# Design review: a helical minibinder for (S)-2-haloacid dehalogenase

The binder covers a largely helical face of bacterial (S)-2-haloacid dehalogenase, where a cluster of aspartates lies beside basic side chains and a small nonpolar patch. The structures and binding changes described here all come from computation, and none has been measured.

Target sequence: MAKLPLIVFDVNETLLDLETMEPVFARIFGDSNAMRLWFANFIMYSAALTVAGCYVPFTDIGAAVMKMLADTRGIRIDEGDKKELTDKFSTMPPHAEVPAALRKLRAVGFRLFTLTDNLLEVQTRQLTHGGIVDLFERRFSADRVKHHKPSRQAYGYVERELGAKPAEFCLIACHTWDTLGAVAAGWEAALIKRPGNDLLGVGPQPQVVGRDLDDVADQLIRRYGAKA

Starting binder, 83 residues: MSEELRRRKAAVEAQMQPLYERSFELFRQAAEAFRRAEASTDGDEIRRLKQRIQDILVELEPVFEQKSALRDQIHAIDQEAAR

The two are predicted to dock like this:
Amino acid sequence: MAKLPLIVFDVNETLLDLETMEPVFARIFGDSNAMRLWFANFIMYSAALTVAGCYVPFTDIGAAVMKMLADTRGIRIDEGDKKELTDKFSTMPPHAEVPAALRKLRAVGFRLFTLTDNLLEVQTRQLTHGGIVDLFERRFSADRVKHHKPSRQAYGYVERELGAKPAEFCLIACHTWDTLGAVAAGWEAALIKRPGNDLLGVGPQPQVVGRDLDDVADQLIRRYGAKA
Amino acid sequence: MSEELRRRKAAVEAQMQPLYERSFELFRQAAEAFRRAEASTDGDEIRRLKQRIQDILVELEPVFEQKSALRDQIHAIDQEAAR
């Protein structure tokens, strides 16, 4: 086997099914599109606060964005609504193919890690609930460096913790803003085209594109394993 | 997504599950054969293990093809749902 890259996973939507959040937003907002608008704003403000030098933890941004959107529509958010959001976010199940694909990558010899904007405690609870926490050698949170992805500092944190050069990493994510951030940091990247996610025709491009994690895993094994 | 589309997608995903497990097991066997070949000093054993790896790669081809066909069906359902 050729030397295998260190595989680093995004978590939310990439590994865990974000669509299971939709009923919370449909109930509160009466709008089937509110969950996607919330998530898009959530990511945008995470990046904006990082760029502006005004870091706020991921969890606080998510709640604040939900309230902001509710305020634009005159909808009242109470503590029960906030609790339901948090509970659902912490209990999103893995996508159906994810557990087997992760085991397959490990069986071949890949070392697996995560890098999420979410707090390490929340990520750990999510992955434990999903039954996949033990498949990762280490779990990383960008909160440790107070810079959300796709900041260089977030990827640099993982590089320092593992004592490895950027070229030794491959990020797997369903979000083009994350894959382009990793490539800009000098990593390789693989995009999973989860529904609603696709390539952006400008900026750094991922080296691998697949339809689900099983597809990406097969391609990575061929890409790095066939040279053995 | 409509109830019909969700049901159709779930049915295709159910057909994927045994294929995920089959490819996982085959890749696991290939990785084990590779590790054993690396640890061996017996030239005949090494040749047998490398042949086993090649045989496993051949067995994987129809699994890849079947998964690709089912993914095409899932993609078509997702596109229909987005309209």

In the starting design, binder helix 1 lays aromatic side chains along the target from Glu97 to Val108. Helix 2 brings charged side chains to the target stretch from Arg211 to Asp218 and also reaches Pro195. Every mutation is in the binder, and each variant is built on and compared with the current lead, initially the starting design.

## 1. Ser23Gln + Lys67Leu

Ser23 on helix 1 only grazes target Lys104 and Asp214. Lys67 on helix 2 forms salt bridges with target Asp214 and Asp218, close to the like charge of Lys104. With both mutations applied, predicted binding is greatly reduced.

The variant has no reliable modelled pose. Leucine cannot pair with the aspartates, which is a plausible cause, but the longer side chain at position 23 may share the blame.

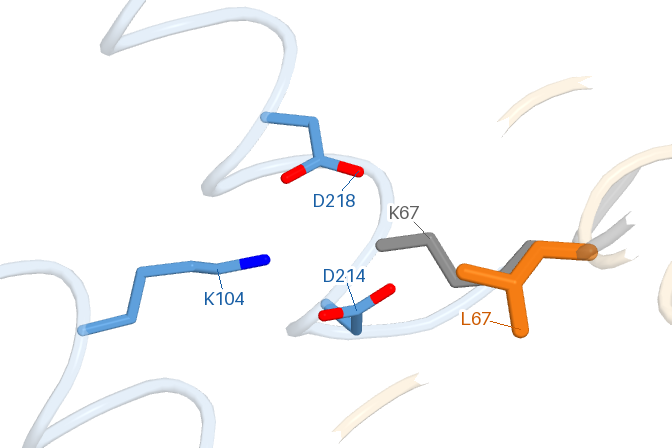
Lys67Leu overlaid on the lead's pose, with the old side chain gray, the new one orange, and target Lys104, Asp214 and Asp218 blue. Each close-up shows one of several predicted models, with close polar atoms joined by dashes; the text follows the consensus of the predictions, so the two can differ.

## 2. Tyr20Phe + Phe27Thr

On helix 1, Tyr20 rests against target Glu97 and Asp214 and hydrogen-bonds to Asp212, while Phe27 covers target Lys104, Val108 and Ile221. If this pair is applied, binding is expected to fall steeply.

No dependable complex emerges. The pair removes a hydrogen-bonding hydroxyl and a broad nonpolar surface, perhaps more than this lead can spare, though their effects cannot be separated.

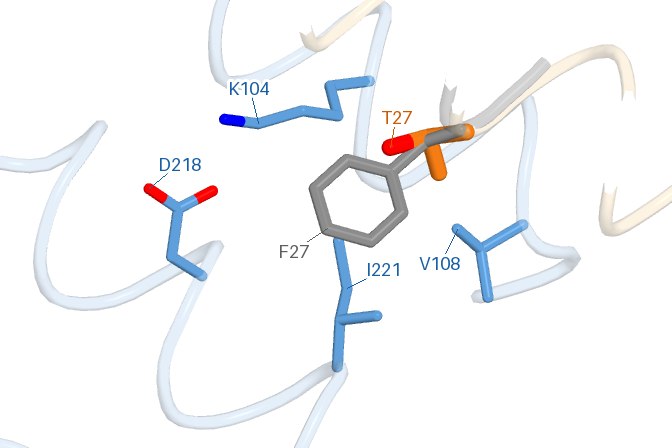
Phe27Thr beside target Lys104, Val108, Asp218 and Ile221.

## 3. Asp78Tyr

Asp78, near the end of helix 2, lies against Pro195 in a target loop. When Asp78Tyr is introduced into the current lead, modelled binding is severely weakened.

The binder's placement becomes uncertain. Aromatic rings often stack well on proline, so the local contact does not explain the loss.

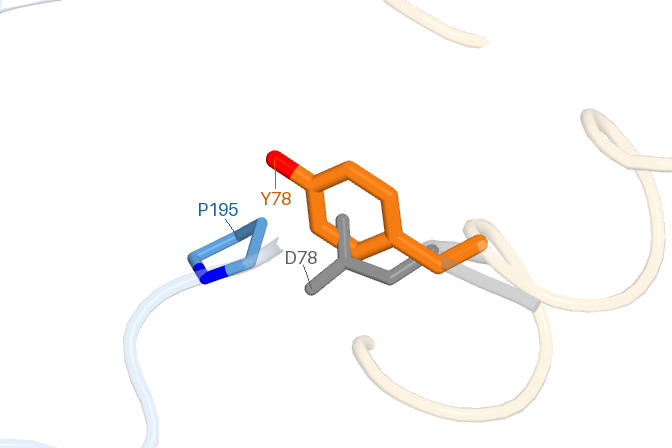
Asp78Tyr overlaid on the lead's pose beside target Pro195.

## 4. Met16His + Lys67Arg

Met16 on helix 1 brushes target Asp212, and Lys67 pairs with target Asp214 and Asp218. If both mutations are introduced, binding is predicted to weaken sharply.

New contacts cannot be assigned. Arginine preserves the positive charge, so the trouble may lie in its shape, in the histidine, or in both.

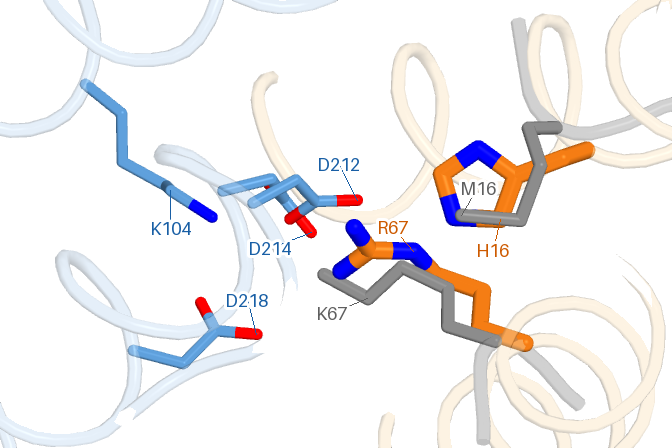
Met16His + Lys67Arg overlaid on the lead's pose, with target Lys104, Asp212, Asp214 and Asp218.

## 5. Phe34Trp + Lys67Met

Phe34 on helix 1 touches the target's chain ends, Met1 and Ala228, while Lys67 engages the aspartate cluster. With these mutations applied, computed binding is much reduced.

The model gives no trustworthy pose. Methionine approximates lysine's shape without its charge, and tryptophan adds bulk at the edge of the site. Either could be responsible.

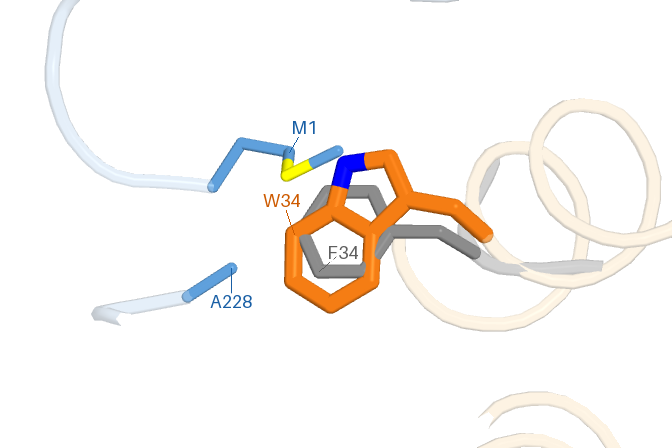
Phe34Trp overlaid on the lead's pose near target Met1 and Ala228.

## 6. Tyr20Asp

Tyr20 sits among target Glu97, Asp212 and Asp214. If Tyr20Asp is applied, predicted binding goes down drastically.

No bound arrangement is convincing. Aspartate gives up the ring's packing and puts a negative charge among acidic neighbours, so lost contact and repulsion probably act together.

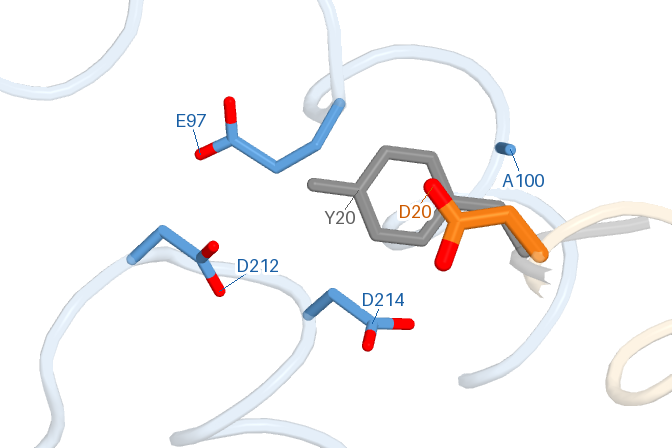
Tyr20Asp overlaid on the lead's pose, with target Glu97, Ala100, Asp212 and Asp214.

## 7. Phe24Trp + Phe27Tyr

Phe24 lies across target Arg103 and Lys104. One helical turn away, Phe27 meets target Lys104, Val108 and Ile221. When both mutations enter the current lead, binding is predicted to be far weaker.

The resulting pose is doubtful. Tryptophan may crowd the target helix, or the tyrosine hydroxyl may sit poorly against the nonpolar patch.

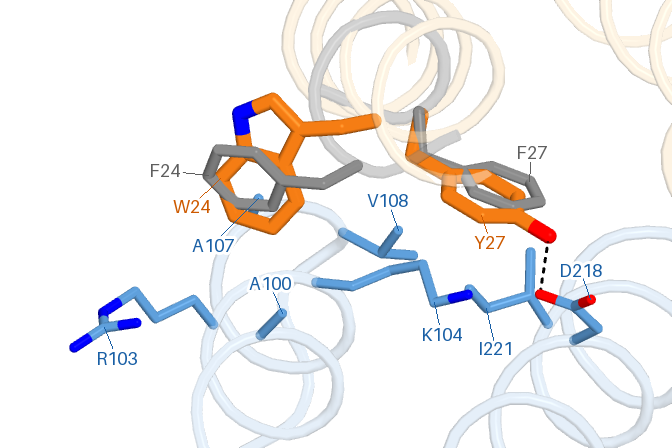
Phe24Trp + Phe27Tyr with target residues including Arg103, Lys104, Val108 and Ile221.

## 8. Ala31Met + Asp72Trp

Ala31 on helix 1 touches target Val108, and Asp72 on helix 2 forms a salt bridge with target Arg211. If this pair is introduced, binding is expected to weaken.

The loss is less severe than the preceding ones, although the pose is again unresolved. Crowding at position 31 and removal of the salt bridge are both candidate causes.

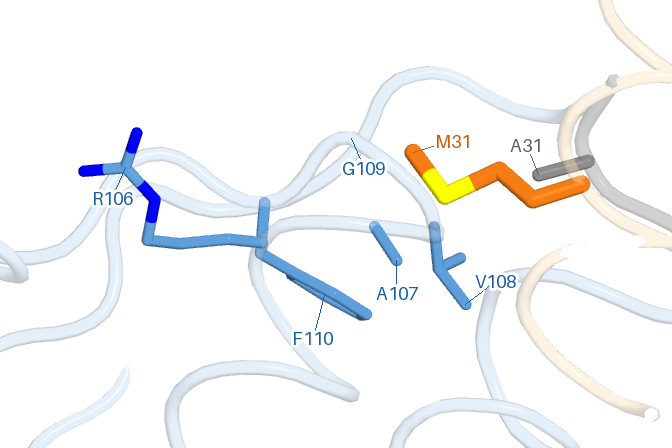
Ala31Met overlaid on the lead's pose beside target Arg106 through Phe110.

## 9. Lys67Arg

Lys67 reaches target Asp214 and Asp218 next to target Lys104. With Lys67Arg applied alone, predicted binding is greatly reduced.

The binder cannot be placed with confidence. This mutation would suffice to account for the loss in variant 4, and it suggests that charge is not the whole requirement. Lysine's compact amino group may fit where arginine's broad guanidinium does not.

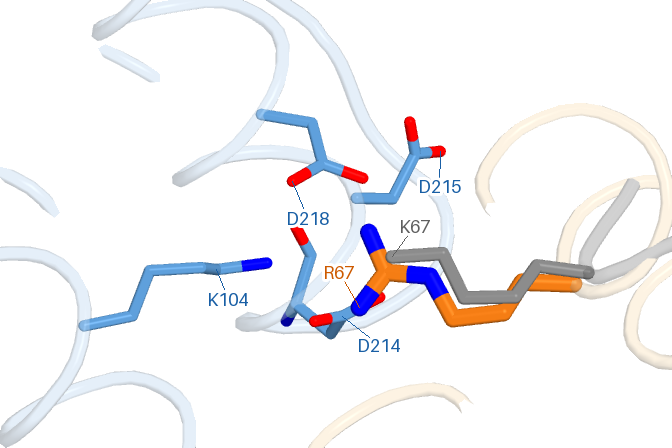
Lys67Arg overlaid on the lead's pose, with target Lys104, Asp214, Asp215 and Asp218.

## 10. Phe27Leu

Phe27 spans target Lys104, Val108 and Ile221. If Phe27Leu is applied, modelled binding drops steeply.

There is no credible pose to inspect. Leucine is also hydrophobic, so nonpolar character alone seems insufficient in this lead. Its branched shape may fit poorly, but that remains a guess.

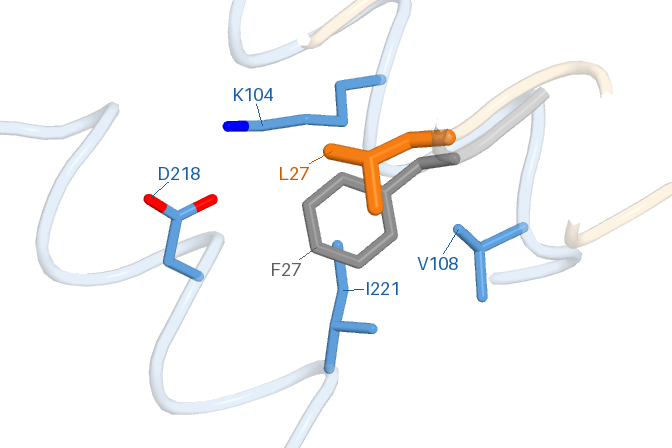
Phe27Leu overlaid on the lead's pose, with target Lys104, Val108, Asp218 and Ile221.

## 11. Phe34Leu + Asp78Tyr

These positions lie at opposite ends of the interface, Phe34 against target Met1 and Ala228, and Asp78 against target Pro195. When both mutations are introduced, predicted binding is greatly improved, and this variant replaces the starting design as the current lead.

Leu34 retains only the Ala228 contact. Tyr78 lies against target Pro195 and Glu19 and hydrogen-bonds to the latter. Elsewhere, binder Gln17 gains a hydrogen bond to the backbone of target Ala96, and binder Ser23 gains one to target Lys104.

Only Phe34Leu distinguishes this design from variant 3, so the tyrosine's value appears to depend on context. A smaller residue at position 34 may let the binder settle so that Tyr78 can engage, although Phe34Leu is untested in the starting design on its own.

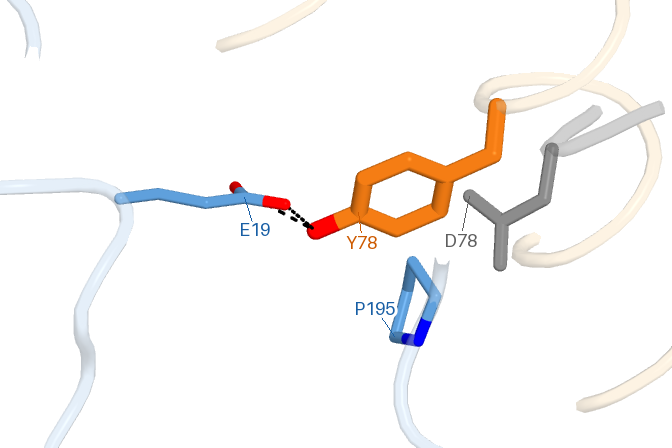
Asp78Tyr with target Glu19 and Pro195.

## 12. Lys9Leu

In the current lead, Lys9, early in helix 1, forms a salt bridge with target Glu19. If Lys9Leu is introduced, binding is predicted to weaken severely.

No pose is well supported. Leucine offers the carboxylate neither charge nor a hydrogen bond, which suggests that this peripheral salt bridge matters.

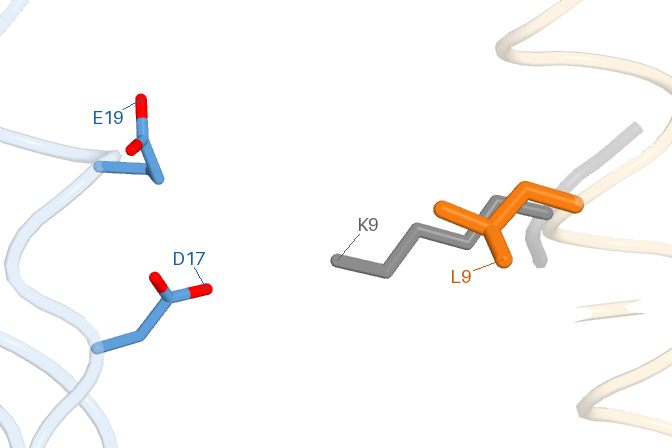
Lys9Leu near target Asp17 and Glu19.

## 13. Phe24Ser + Arg71His

Phe24 now covers target Arg103, Lys104 and Ala107. Arg71 on helix 2 lies along target Arg211 and Asp215 and forms salt bridges with Asp212 and Asp214. With both mutations applied, expected binding is much reduced.

The geometry is left uncertain. Serine removes most of the packing surface, while histidine is shorter than arginine and mostly neutral. Either loss could explain the result.

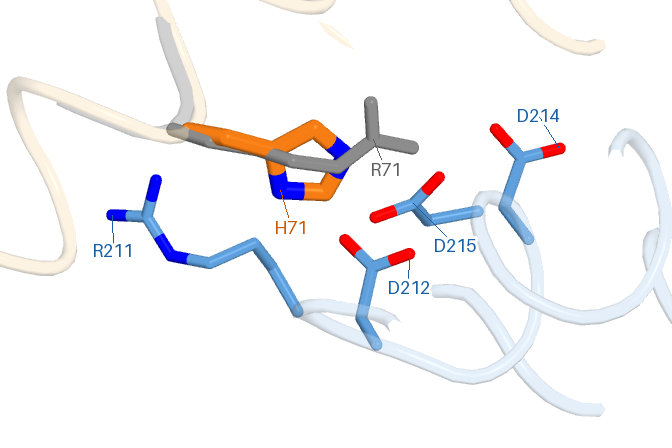
Arg71His overlaid on the lead's pose, with target Arg211, Asp212, Asp214 and Asp215.

## 14. Phe27Thr

In this lead, Phe27 contacts target Lys104 and Ile221. If Phe27Thr is applied, predicted binding goes up sharply. The variant becomes the current lead, carrying Thr27, Leu34 and Tyr78.

Thr27 touches only target Lys104, so added contact does not explain the gain. A smaller side chain may allow helix 1 to seat more comfortably. The same mutation is part of the much weaker variant 2, where it has a partner mutation and a different background.

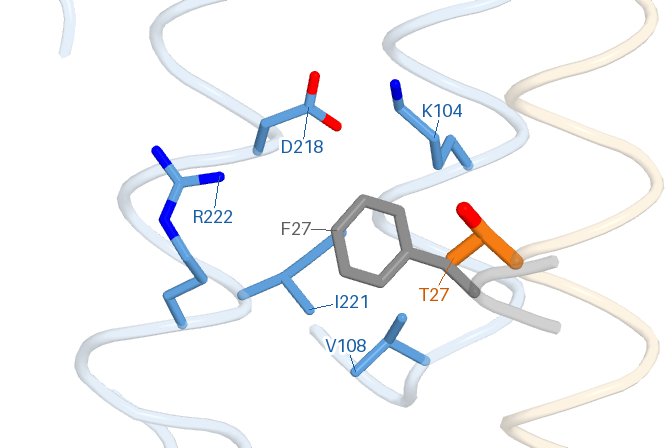
Phe27Thr with target Lys104, Val108, Asp218, Ile221 and Arg222.

## 15. Glu21Ser + Arg71Lys

Glu21 on helix 1 forms a salt bridge with target Arg103. Arg71 pairs with target Asp212 and Asp214 and now also has a backbone hydrogen bond with Arg211. When both mutations are introduced, computed binding is greatly weakened.

The variant yields no reliable complex. Serine cannot keep the Arg103 pairing, and lysine may not span the aspartates as a guanidinium does. Their shares of the loss are unknown.

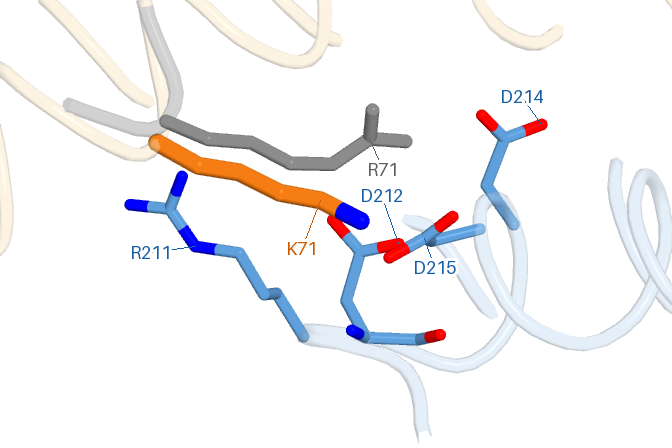
Arg71Lys overlaid on the lead's pose, with target Arg211, Asp212, Asp214 and Asp215.

## 16. Tyr20Phe + Leu34Glu

Tyr20 still rests on target Glu97 and Asp214 and hydrogen-bonds to Asp212, while Leu34 has no persistent target contact. If this pair is introduced, binding is predicted to improve, and both mutations pass into the current lead.

Phe20 keeps the packing without the hydrogen bond, so the hydroxyl seems dispensable in this background. Glu34 touches target Ala228, and a polar residue may suit this edge position. Neither mutation can be credited alone.

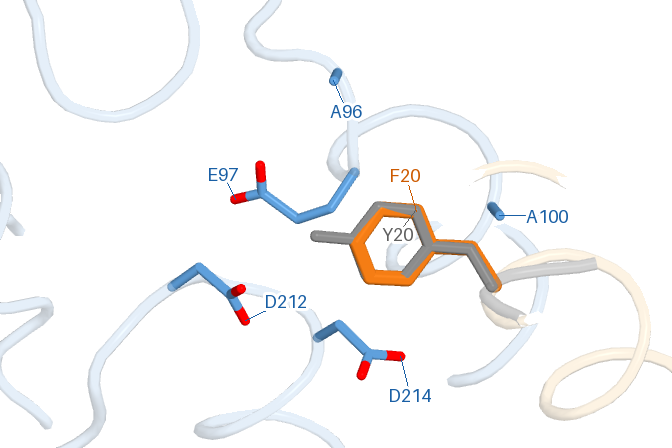
Tyr20Phe with target Ala96, Glu97, Ala100, Asp212 and Asp214.

## 17. Phe20Met + Arg71Tyr

Phe20 lies against target Glu97 and Asp214, and Arg71 engages target Arg211, Asp212, Asp214 and Asp215. With these mutations applied, modelled binding is drastically reduced.

The new contacts cannot be trusted. Tyrosine cannot replace the salt bridges, and flexible methionine may pack less well than a ring. Every replacement of Arg71 accompanies a large loss, though always with a second mutation.

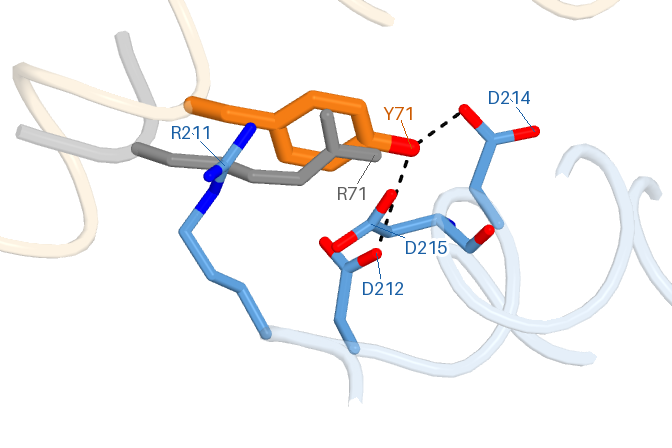
Arg71Tyr with target Arg211, Asp212, Asp214 and Asp215.

## 18. Tyr78Asp

Tyr78 contacts target Pro195 and hydrogen-bonds to target Glu19. If Tyr78Asp is applied, restoring the starting residue, binding is expected to fall steeply.

The pose is no longer well defined. This single change isolates the tyrosine's contribution in the current lead. Aspartate probably forfeits the packing and hydrogen bond while bringing a negative charge toward target Glu19.

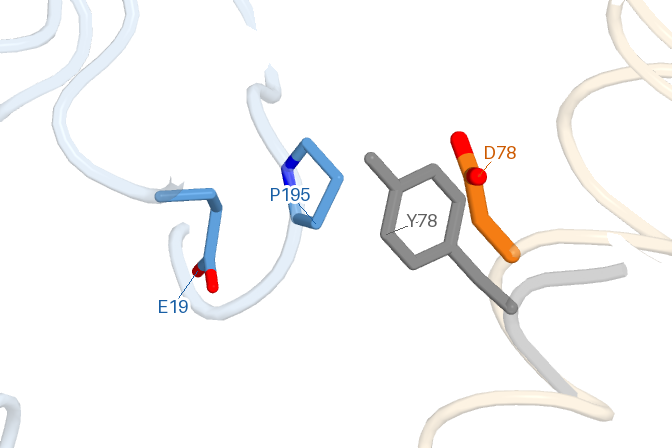
Tyr78Asp with target Glu19 and Pro195.

## What the target wants from a binder

Variant 16 ranks highest in the series. It differs from the start by Tyr20Phe + Phe27Thr + Phe34Glu + Asp78Tyr, has a confidently modelled interface, and is predicted to bind far better.

Final sequence: MSEELRRRKAAVEAQMQPLFERSFELTRQAAEAERRAEASTDGDEIRRLKQRIQDILVELEPVFEQKSALRDQIHAIYQEAAR

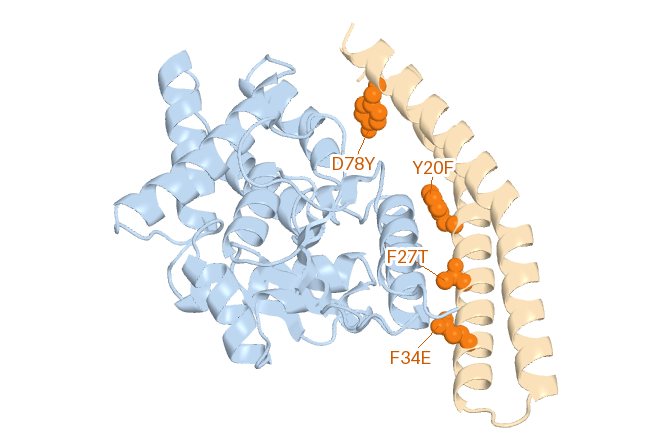
The whole final complex, with the target pale blue, the binder pale orange, and side chains that differ from the start as orange spheres.

The predictions favor specific positive side chains on helix 2 facing the target's aspartates: lysine at position 67 for Asp214 and Asp218 and, on less direct evidence, arginine at 71 for Asp212 and Asp214. Target Glu19 is best served by binder Lys9 together with Tyr78, whose ring also covers target Pro195. Binder Arg6, Glu21 and Asp72 pair with target Glu22, Arg103 and Arg211 respectively, though none is tested alone.

On helix 1, the predictions favor an aromatic ring at position 20 and keep phenylalanine at 24, across target Arg103 and Lys104. Once Phe34 is replaced and Tyr78 is present, small threonine is preferred to phenylalanine at 27. The higher-ranked designs have leucine or glutamate at 34.

The changes to avoid are an acid at position 20, loss of charge at 9, and substitutions at 67 or 71, even conservative ones. Positions 34 and 78 are best judged together, since Tyr78 is predicted to harm the starting design with its Phe34, yet to be a major support of the final one.